# Tuning an antibody against a bacterial carrier domain

A phenylalanine sits at the heart of this binding site, with an aspartate right beside it and a mix of oily and charged side chains around them. It belongs to the target, a carrier domain-containing protein from the Terrabacteria group. The binder was an antibody Fv, made of a heavy and a light variable domain.

Target sequence: MNAVRETVALVLGLDVSDVSASTSPETAPAWDSVRFVELVFALEDRLGFQFTFDEIARMCSVADIERALEIRSKEEPTAT

Starting design: VH: EVQLQESGTELVKPGASVKISCKASGYTSTYYDMHWVKQRPEQGLEWIGYIDPDRGTTKYNEKFKVKATLTADQSSSTAYMQLNSLTSEDSAVYFCKRQRYTPNGIEYWGQGTTLTVSS VL: DIELTQSPSSLSASLGGKVTITCKASQDVNNLLGWYQHKPGKGPRLLIHYTGRLLPGIPSRFRGSGSGRDYSFSISNLEGGDIATYYCLQVLEGITFGGGTKLEIK

Predicted complex (target, then binder):
Amino acid sequence: MNAVRETVALVLGLDVSDVSASTSPETAPAWDSVRFVELVFALEDRLGFQFTFDEIARMCSVADIERALEIRSKEEPTAT
Amino acid sequence: EVQLQESGTELVKPGASVKISCKASGYTSTYYDMHWVKQRPEQGLEWIGYIDPDRGTTKYNEKFKVKATLTADQSSSTAYMQLNSLTSEDSAVYFCKRQRYTPNGIEYWGQGTTLTVSS
Amino acid sequence: DIELTQSPSSLSASLGGKVTITCKASQDVNNLLGWYQHKPGKGPRLLIHYTGRLLPGIPSRFRGSGSGRDYSFSISNLEGGDIATYYCLQVLEGITFGGGTKLEIK
């Protein structure tokens, strides 16, 4: 479940078992601005879409990232 | 189709408060933050803040922390911005803007609310 | 409080020419910087995000570059439709716009 947490673990150099919804820059010192940008790109590449700037602006934890993906999975079809 | 309908033009006196509304339709309003932007002639754009209508949480530009209060009503799919202690510096056009633009970069903005603060 | 200082505030250029706009951040924004176009009577449009990544449908004559605190945006082969005010924007800490650059074409 866990594409998100696998990617977080990979980018931050953590064991996957240490990644939780509460993982954040405050709990994981490796989560600095450089690694955050790397994490965003890695997620986009793995998941096949691009986050918008206003989604990125609120990504402050693994929980925030997982919520953004949950919403996208429930999103109504985009009008063409 | 996504639509954001703001309250209309407001004329108010200095020292008063005003509450501007932004009614969302065409999407599930709790899925997306609502942002607010101020535009004054010749000063360009200023980001005021956003509200997560699902959780009620907000984030403000420090410049607007005292001036503005953002709220949302899930049952009516309406976001609100209250501006307090109005002065002439608050005269501007205020836009609501939905989080998330299309893959083609198309953003969803309200039509703007013109606020005029005059004695 | 990340401030963006955009230069110049206005400029004038010829059709077919090239312009460059700069944006200096008060602190490192780690490439989380984009560029908006705002035409009179229309809503703003995001052209570039992540410093240099064009959004779909944006022609390659628009370019962005930079890192750290120092970013630039250029438009080559200027067309009349490029008359607009351009803003840089950062999203590392909150959201901040630059002061804008009004482009006129003579």
């Amino acid at each position: 479940m866990n594409a998100v947490r696998e990617t977080v673990a990979l980018v931050l150099g953590l064991d996957v078992s240490d990644v939780s919804a509460s993982t954040s820059p405050e709990t994981a010192p490796a989560w600095d601005s450089v690694r955050f940008v790397e994490l965003v790109f890695a997620l986009e590449d793995r998941l096949g879409f691009q986050f918008t700037f206003d989604e990125i602006a609120r990504m402050c934890s693994v929980a925030d990232i997982e919520r953004a993906l949950e919403i996208r999975s429930k999103e109504e079809p985009t009008a063409t | 189709e996504v639509q954001l309908q703001e309250s209309g033009t407001e004329l108010v006196k200095p020292g008063a408060s005003v509450k501007i509304s932004c009614k969302a339709s065409g999407y599930t309003s709790t899925y997306y933050d609502m942002h607010w932007v101020k535009q004054r002639p010749e000063q360009g754009l200023e980001w005021i803040g956003y509200i997560d209508p699902d959780r009620g949480t907000t984030k403000y530009n420090e410049k607007f922390k005292v001036k503005a209060t953002l709220t949302a009503d899930q049952s009516s799919s309406t976001a609100y911005m209250q501006l307090n202690s109005l002065t002439s510096e608050d005269s501007a056009v205020y836009f609501c803007k939905r989080q998330r633009y299309t893959p083609n970069g198309i953003e969803y903005w309200g039509q703007g609310t013109t606020l005029t603060v005059s004695s | 409080d990340i401030e963006l200082t955009q230069s110049p505030s206005s400029l004038s250029a010829s059709l077919g020419g090239k312009v460059t706009i700069t944006c200096k951040a008060s602190q490192d924004v780690n490439n989380l910087l984009g560029w908006y176009q705002h035409k009179p009577g229309k809503g703003p449009r995001l052209l570039i995000h992540y410093t240099g990544r064009l959004l779909p449908g944006i022609p390659s004559r628009f370019r962005g570059s930079g890192s750290g605190r120092d970013y630039s945006f250029s438009i080559s082969n200027l067309e009349g439709g490029d008359i607009a005010t351009y803003y840089c924007l950062q999203v590392l800490e909150g959201i901040t716009f630059g002061g804008g650059t009004k482009l006129e074409i003579k």

Residues are numbered sequentially along each chain, not by an antibody scheme. The structures and the direction of every binding change were computed, and none was checked by measurement.

In the starting model, light H49, L89 and V91 gathered around that phenylalanine, target F53, while the heavy chain faced a largely charged surface. Each design was made from the running best, which at first was the starting design.

Design 1. Heavy K97N replaced a lysine at the base of CDR-H3 that formed a salt bridge with target D54. It was predicted to impair binding sharply. No reliable bound structure emerged, but a likely cause is that the shorter, neutral asparagine could not balance the aspartate's charge.

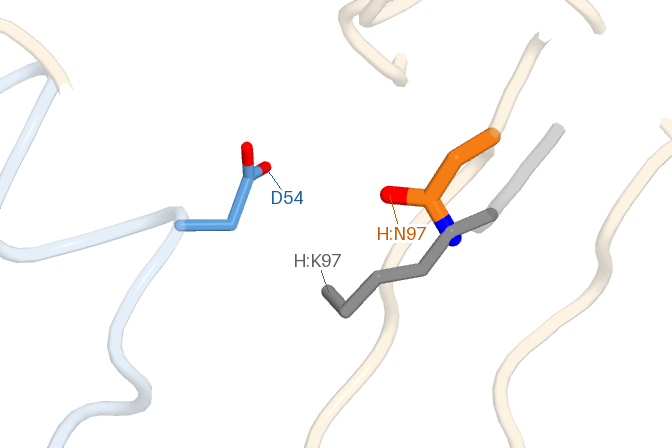
Heavy K97N near target D54, with the old side chain in gray, the new one in orange and the target in blue. Here and below, any dashes link polar atoms that lie close in one sampled model; the text goes by what most predictions agree on, which may be fewer bonds.

Design 2. Heavy D33S + light N30S changed a CDR-H1 aspartate paired with target R58 and a CDR-L1 asparagine that touched target S33 and V34, hydrogen bonding to the S33 backbone. The pair was predicted to impair binding severely, and the antibody's placement became uncertain. Serine lacks both the aspartate's charge and the asparagine's reach, so either mutation could have been responsible.

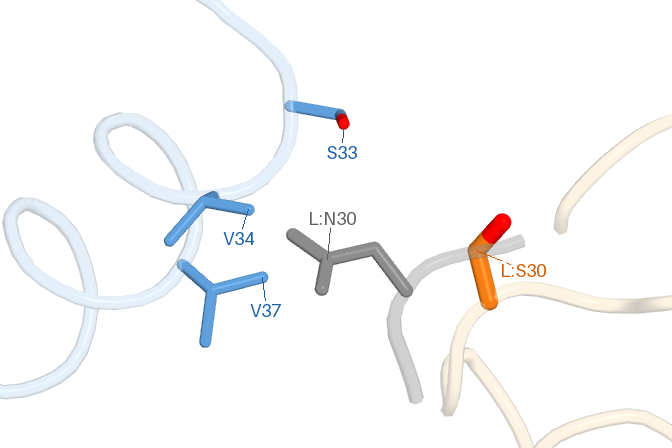
Light N30S with target S33, V34 and V37.

Design 3. Heavy K97P + heavy Y101F altered two CDR-H3 residues: the lysine paired with target D54, and a tyrosine that rested on target T52 and hydrogen bonded to the backbone of target F53. Predicted binding was greatly impaired, with no dependable model of the complex. Losing the charge and the hydroxyl would remove both polar links, and proline may also have distorted the loop.

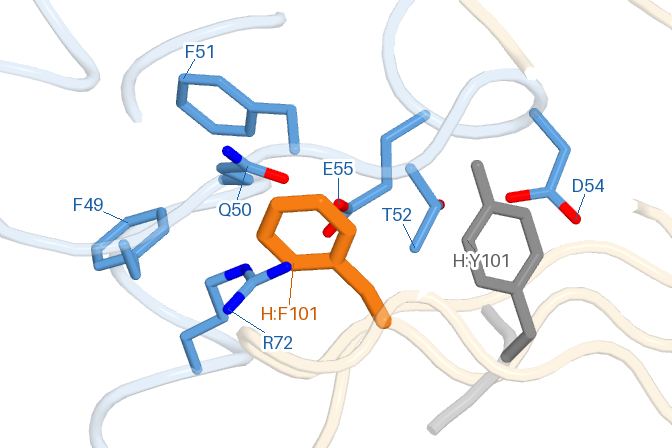
Heavy Y101F, laid onto the earlier design's pose, near target F51, T52 and D54.

Design 4. Heavy T30N + light G34S enlarged two residues, in CDR-H1 and CDR-L1, that only grazed target R67 and F53 respectively. This was predicted to impair binding strongly. The complex could not be modelled with confidence, and such faint original contacts do not explain the loss.

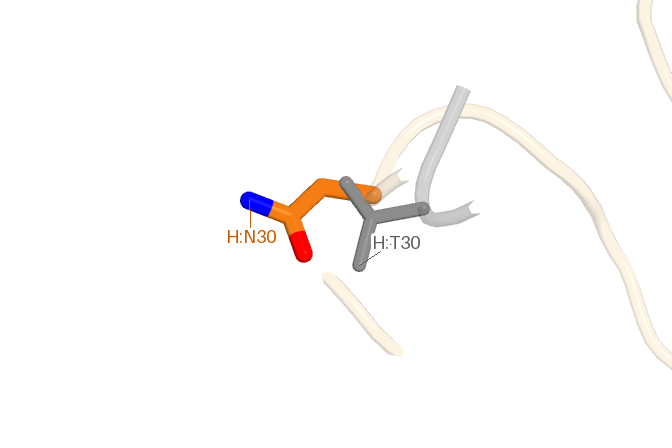
Heavy T30N, with no target residue close enough to draw.

Design 5. Heavy Y32A + heavy D52Y replaced a CDR-H1 tyrosine that lay against target E75 and hydrogen bonded to it, and a CDR-H2 aspartate paired with target R58. Together they were predicted to impair binding sharply, leaving no trustworthy pose. Each removed a polar partner for a charged target residue, so both were plausible causes.

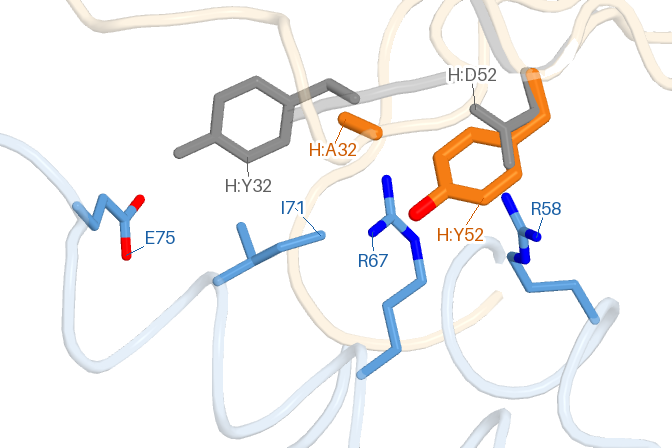
Heavy Y32A + heavy D52Y, laid onto the earlier design's pose, with target R58, R67, I71 and E75.

Design 6. Heavy D52Y changed that partner of target R58 on its own. It was predicted to impair binding, though less than the double mutation had. The pose was again uncertain, but a bulky, neutral ring probably made a poor substitute for a carboxylate beside arginine. The comparison suggests that heavy Y32A had added damage of its own.

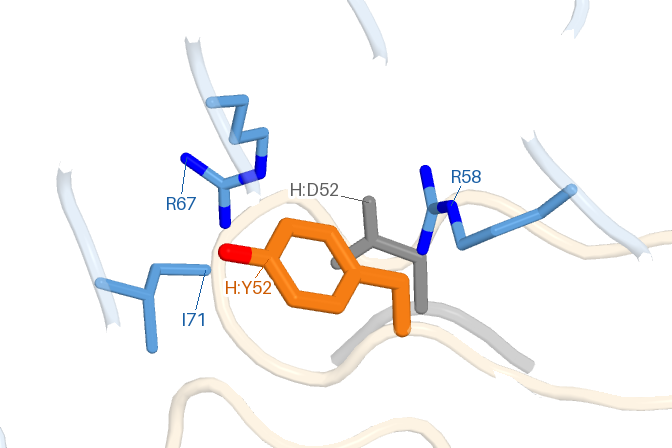
Heavy D52Y, laid onto the earlier design's pose, with target R58, R67 and I71.

Design 7. Heavy D54E + heavy R55I changed neighbours in CDR-H2. The aspartate formed a salt bridge with target R67, while the arginine sat close to the positive charges of target R58 and R67. The pair was predicted to improve binding and became the running best. Heavy E54 kept the bridge and also pressed against R67, whereas heavy I55 made no lasting contact. Elsewhere, light R53 lost its bridge to target E44. Relief of charge repulsion is a likely reason for the gain, though the longer glutamate may have contributed.

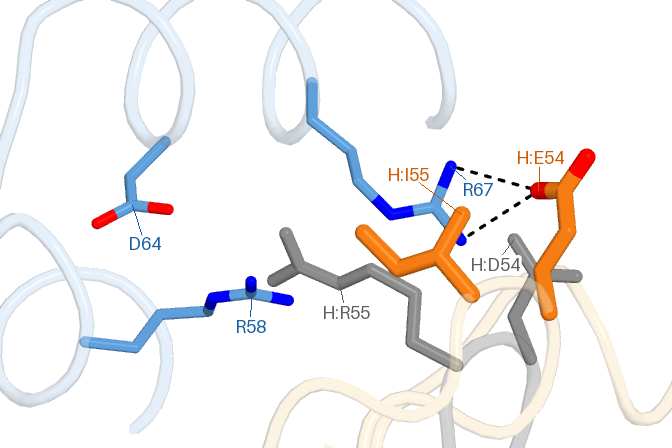
Heavy D54E + heavy R55I with target R58, D64 and R67.

Design 8. Heavy Y31R + heavy Y101E put charges in place of two tyrosines, one in CDR-H1 against target K74 and the other against target T52 and the F53 backbone. The mutations were predicted to impair binding severely. No convincing pose was found, but each could have placed like charges together: arginine near target K74, and glutamate near target D54.

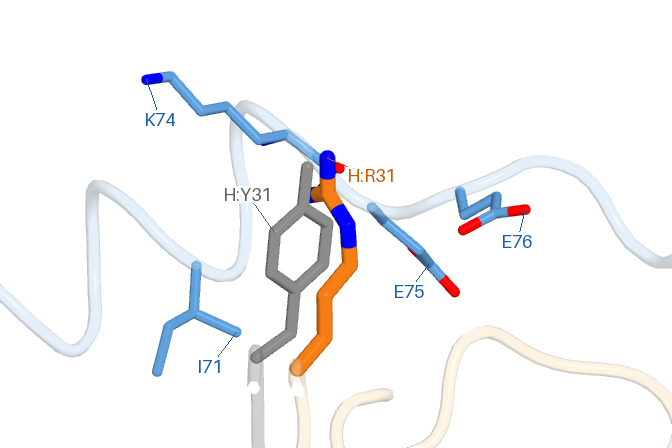
Heavy Y31R with target I71, K74, E75 and E76.

Design 9. Heavy H35L + light Y50F changed a CDR-H1 histidine that brushed target D54 and a CDR-L2 tyrosine that contacted target F41, F53 and I56 while hydrogen bonding to target E44. Modelled binding was impaired. The phenylalanine kept those hydrophobic contacts and added target V40, but lost the hydrogen bond, and the leucine still hardly reached D54. The missing hydroxyl may have mattered, although its effect was not isolated.

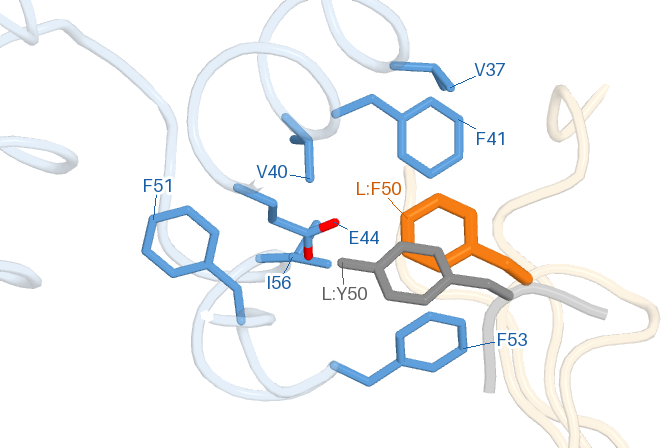
Light Y50F among target V40, F41, E44, F53 and I56.

Design 10. Heavy Y101E alone replaced the tyrosine that met target T52 and the backbone of target F53. It was predicted to impair binding. Glutamate still touched T52, but lost the hydrogen bond and sat near target D54, where repulsion probably added to the cost. The loss was smaller than in design 8, suggesting that heavy Y31R had also hurt.

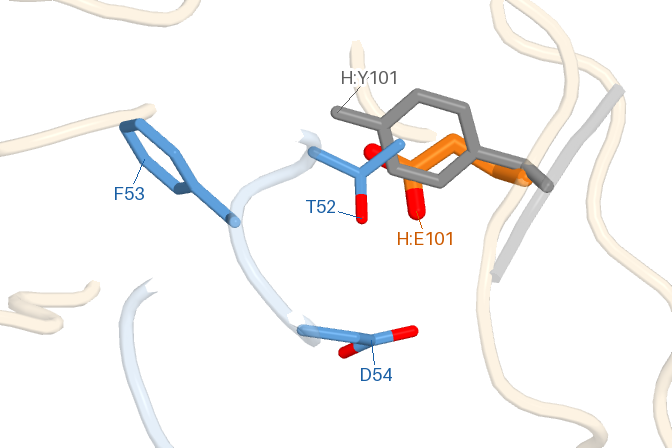
Heavy Y101E with target T52, F53 and D54.

Design 11. Heavy Q99L + light L92F changed a CDR-H3 glutamine lying against target D54 and a CDR-L3 leucine against target S33. This combination was predicted to impair binding. Both contacts survived and heavy L99 also reached target E55, but heavy E54 and K59 lost packing against target R67 and C60 respectively. An oily leucine beside two acids may have been a poor match, or the phenylalanine too bulky.

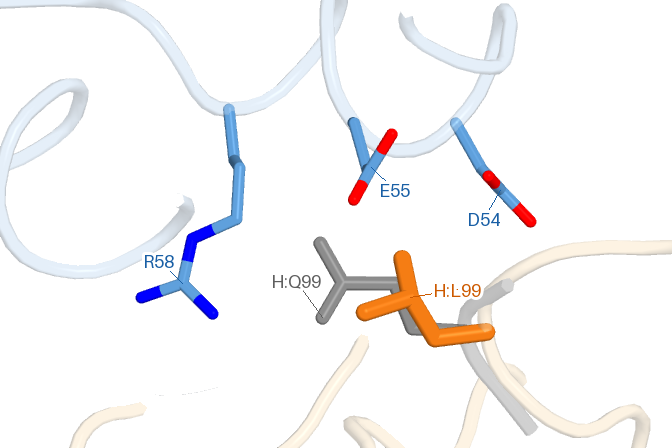
Heavy Q99L with target D54, E55 and R58.

Design 12. Heavy R100H + light R53N replaced two arginines. The first, in CDR-H3, formed salt bridges with target E55 and E75, touched T52 and hydrogen bonded through its backbone to target D54, while lying against the like-charged target R72. The second, in CDR-L2, only skimmed target F41 and Q50. The pair was predicted to improve binding, and both mutations were carried forward. Heavy H100 and light N53 made only glancing contacts, and heavy Y101 lost its hold on target T52 and F53, while heavy K59 gained a hydrogen bond to the target A57 backbone. Less repulsion from R72 may have helped, but the contacts do not readily explain the gain.

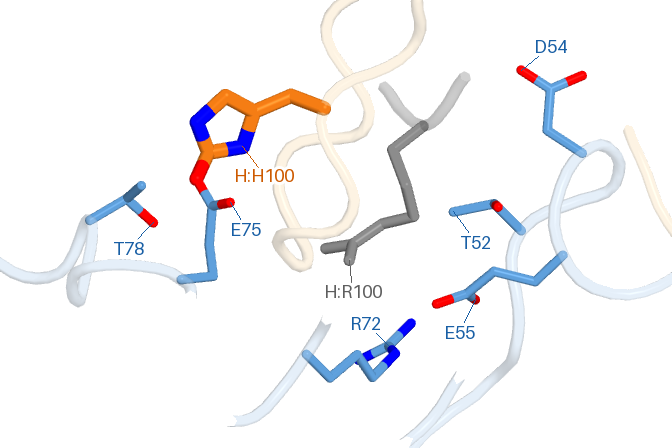
Heavy R100H with target T52, E55, R72 and E75.

Design 13. Light L92M swapped the leucine against target S33 for a longer, unbranched side chain. The swap was predicted to impair binding. Methionine kept S33 and added target V37, while heavy Y31 lost contact with target I71. The compact leucine may simply have fitted better, which would also be consistent with design 11.

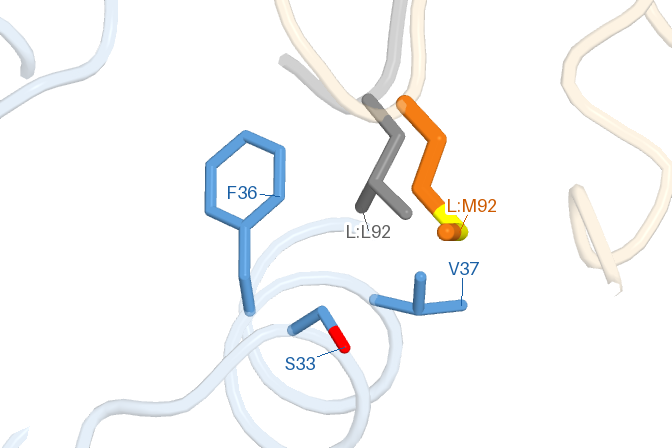
Light L92M with target S33, F36 and V37.

Design 14. Heavy N104D + light I95L changed a CDR-H3 asparagine that grazed target T78 and a CDR-L3 isoleucine resting on target A57. They were predicted to impair binding greatly. The aspartate had no stable contact and the leucine still met A57, but light Y50 lost its contact with target Q50 and its hydrogen bond to the target F51 backbone. Heavy Y31 also left target I71. These scattered losses suggest a shift across the interface, which either mutation could have caused.

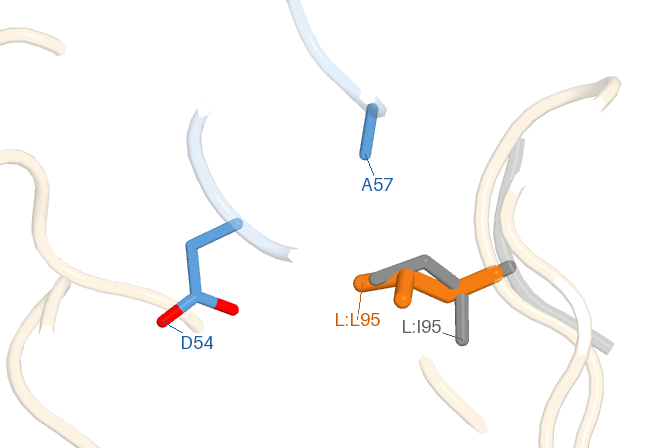
Light I95L with target D54 and A57.

Design 15. Heavy P53M replaced a CDR-H2 proline that had no consistent contact with the target. It was predicted to improve binding and joined the running best. Methionine had no steady contact either, while heavy E54 lost its salt bridge to target R67 and its unfavourable closeness to target E70, and heavy Y32 stopped packing against target E75. Direct contacts do not explain the gain, though removing proline may have let the loop settle differently.

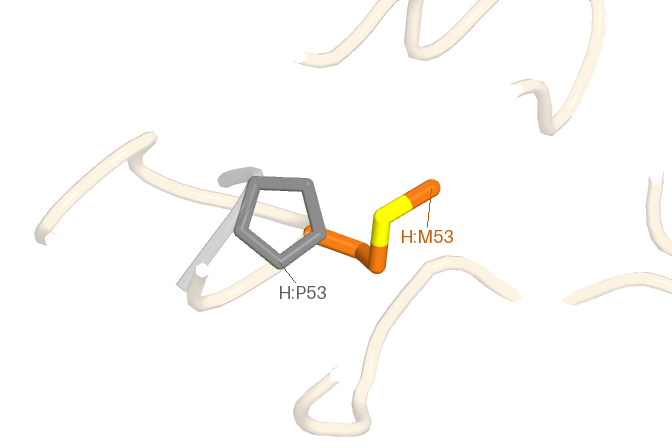
Heavy P53M, with no target residue near enough to show.

Design 16. Heavy S29Y + heavy Y31N changed two CDR-H1 residues, a serine just within reach of target K74 and the tyrosine lying across target I71 and K74. This was predicted to impair binding sharply. Heavy Y29 found no stable partner, and heavy N31 touched K74 and hydrogen bonded to its backbone but did not reach I71. Heavy E54 gained salt bridges to target R67 and K74. Lost aromatic packing may have outweighed these new polar links, though the two mutations were not separated.

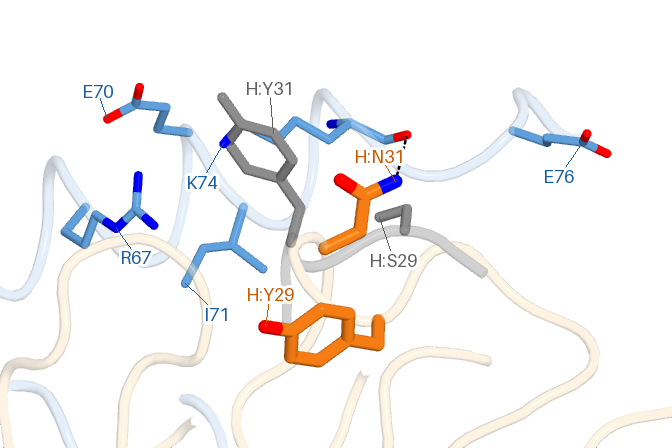
Heavy S29Y + heavy Y31N with target R67, I71 and K74.

The overall best was design 15, carrying heavy P53M + D54E + R55I + R100H and light R53N. Together these were predicted to improve binding greatly over the start, and the interface was modelled with confidence.

Final design: VH: EVQLQESGTELVKPGASVKISCKASGYTSTYYDMHWVKQRPEQGLEWIGYIDMEIGTTKYNEKFKVKATLTADQSSSTAYMQLNSLTSEDSAVYFCKRQHYTPNGIEYWGQGTTLTVSS VL: DIELTQSPSSLSASLGGKVTITCKASQDVNNLLGWYQHKPGKGPRLLIHYTGNLLPGIPSRFRGSGSGRDYSFSISNLEGGDIATYYCLQVLEGITFGGGTKLEIK

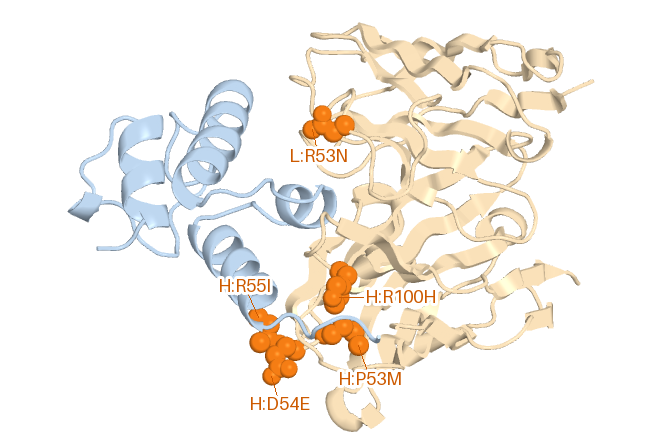
The whole final complex, with the target in pale blue, the binder in pale orange and the side chains that differ from the start as orange spheres.

The predictions favoured a binder that covered the target's hydrophobic patch and complemented the charges next to it. In the final model, light H49, Y50, L89 and V91 surrounded target F53, with the light Y50 hydroxyl available to bond to target E44. Light L92 and I95 met target S33 and A57, and leucine did better than methionine at light 92.

On the heavy chain, the predictions favoured a positive K97 opposite target D54 and a negative D52 opposite target R58 and R67, each supported by a single mutation. Heavy D33 gave R58 a second acidic partner. Rings covered the target's C-terminal stretch: heavy Y31 lay on target I71 and K74, heavy H100 by then engaged target E75 through T78, and heavy Y101 spanned target T52, E55, I71, R72 and E75.

The changes to avoid were those that removed the charge at heavy 97 or 52, or put an acid at heavy 101. Methionine was preferred to proline at heavy 53 despite making no steady contact. More tentatively, since those mutations came in pairs, the predictions favoured neutral side chains at heavy 55 and 100, where arginines had faced the target's own arginines.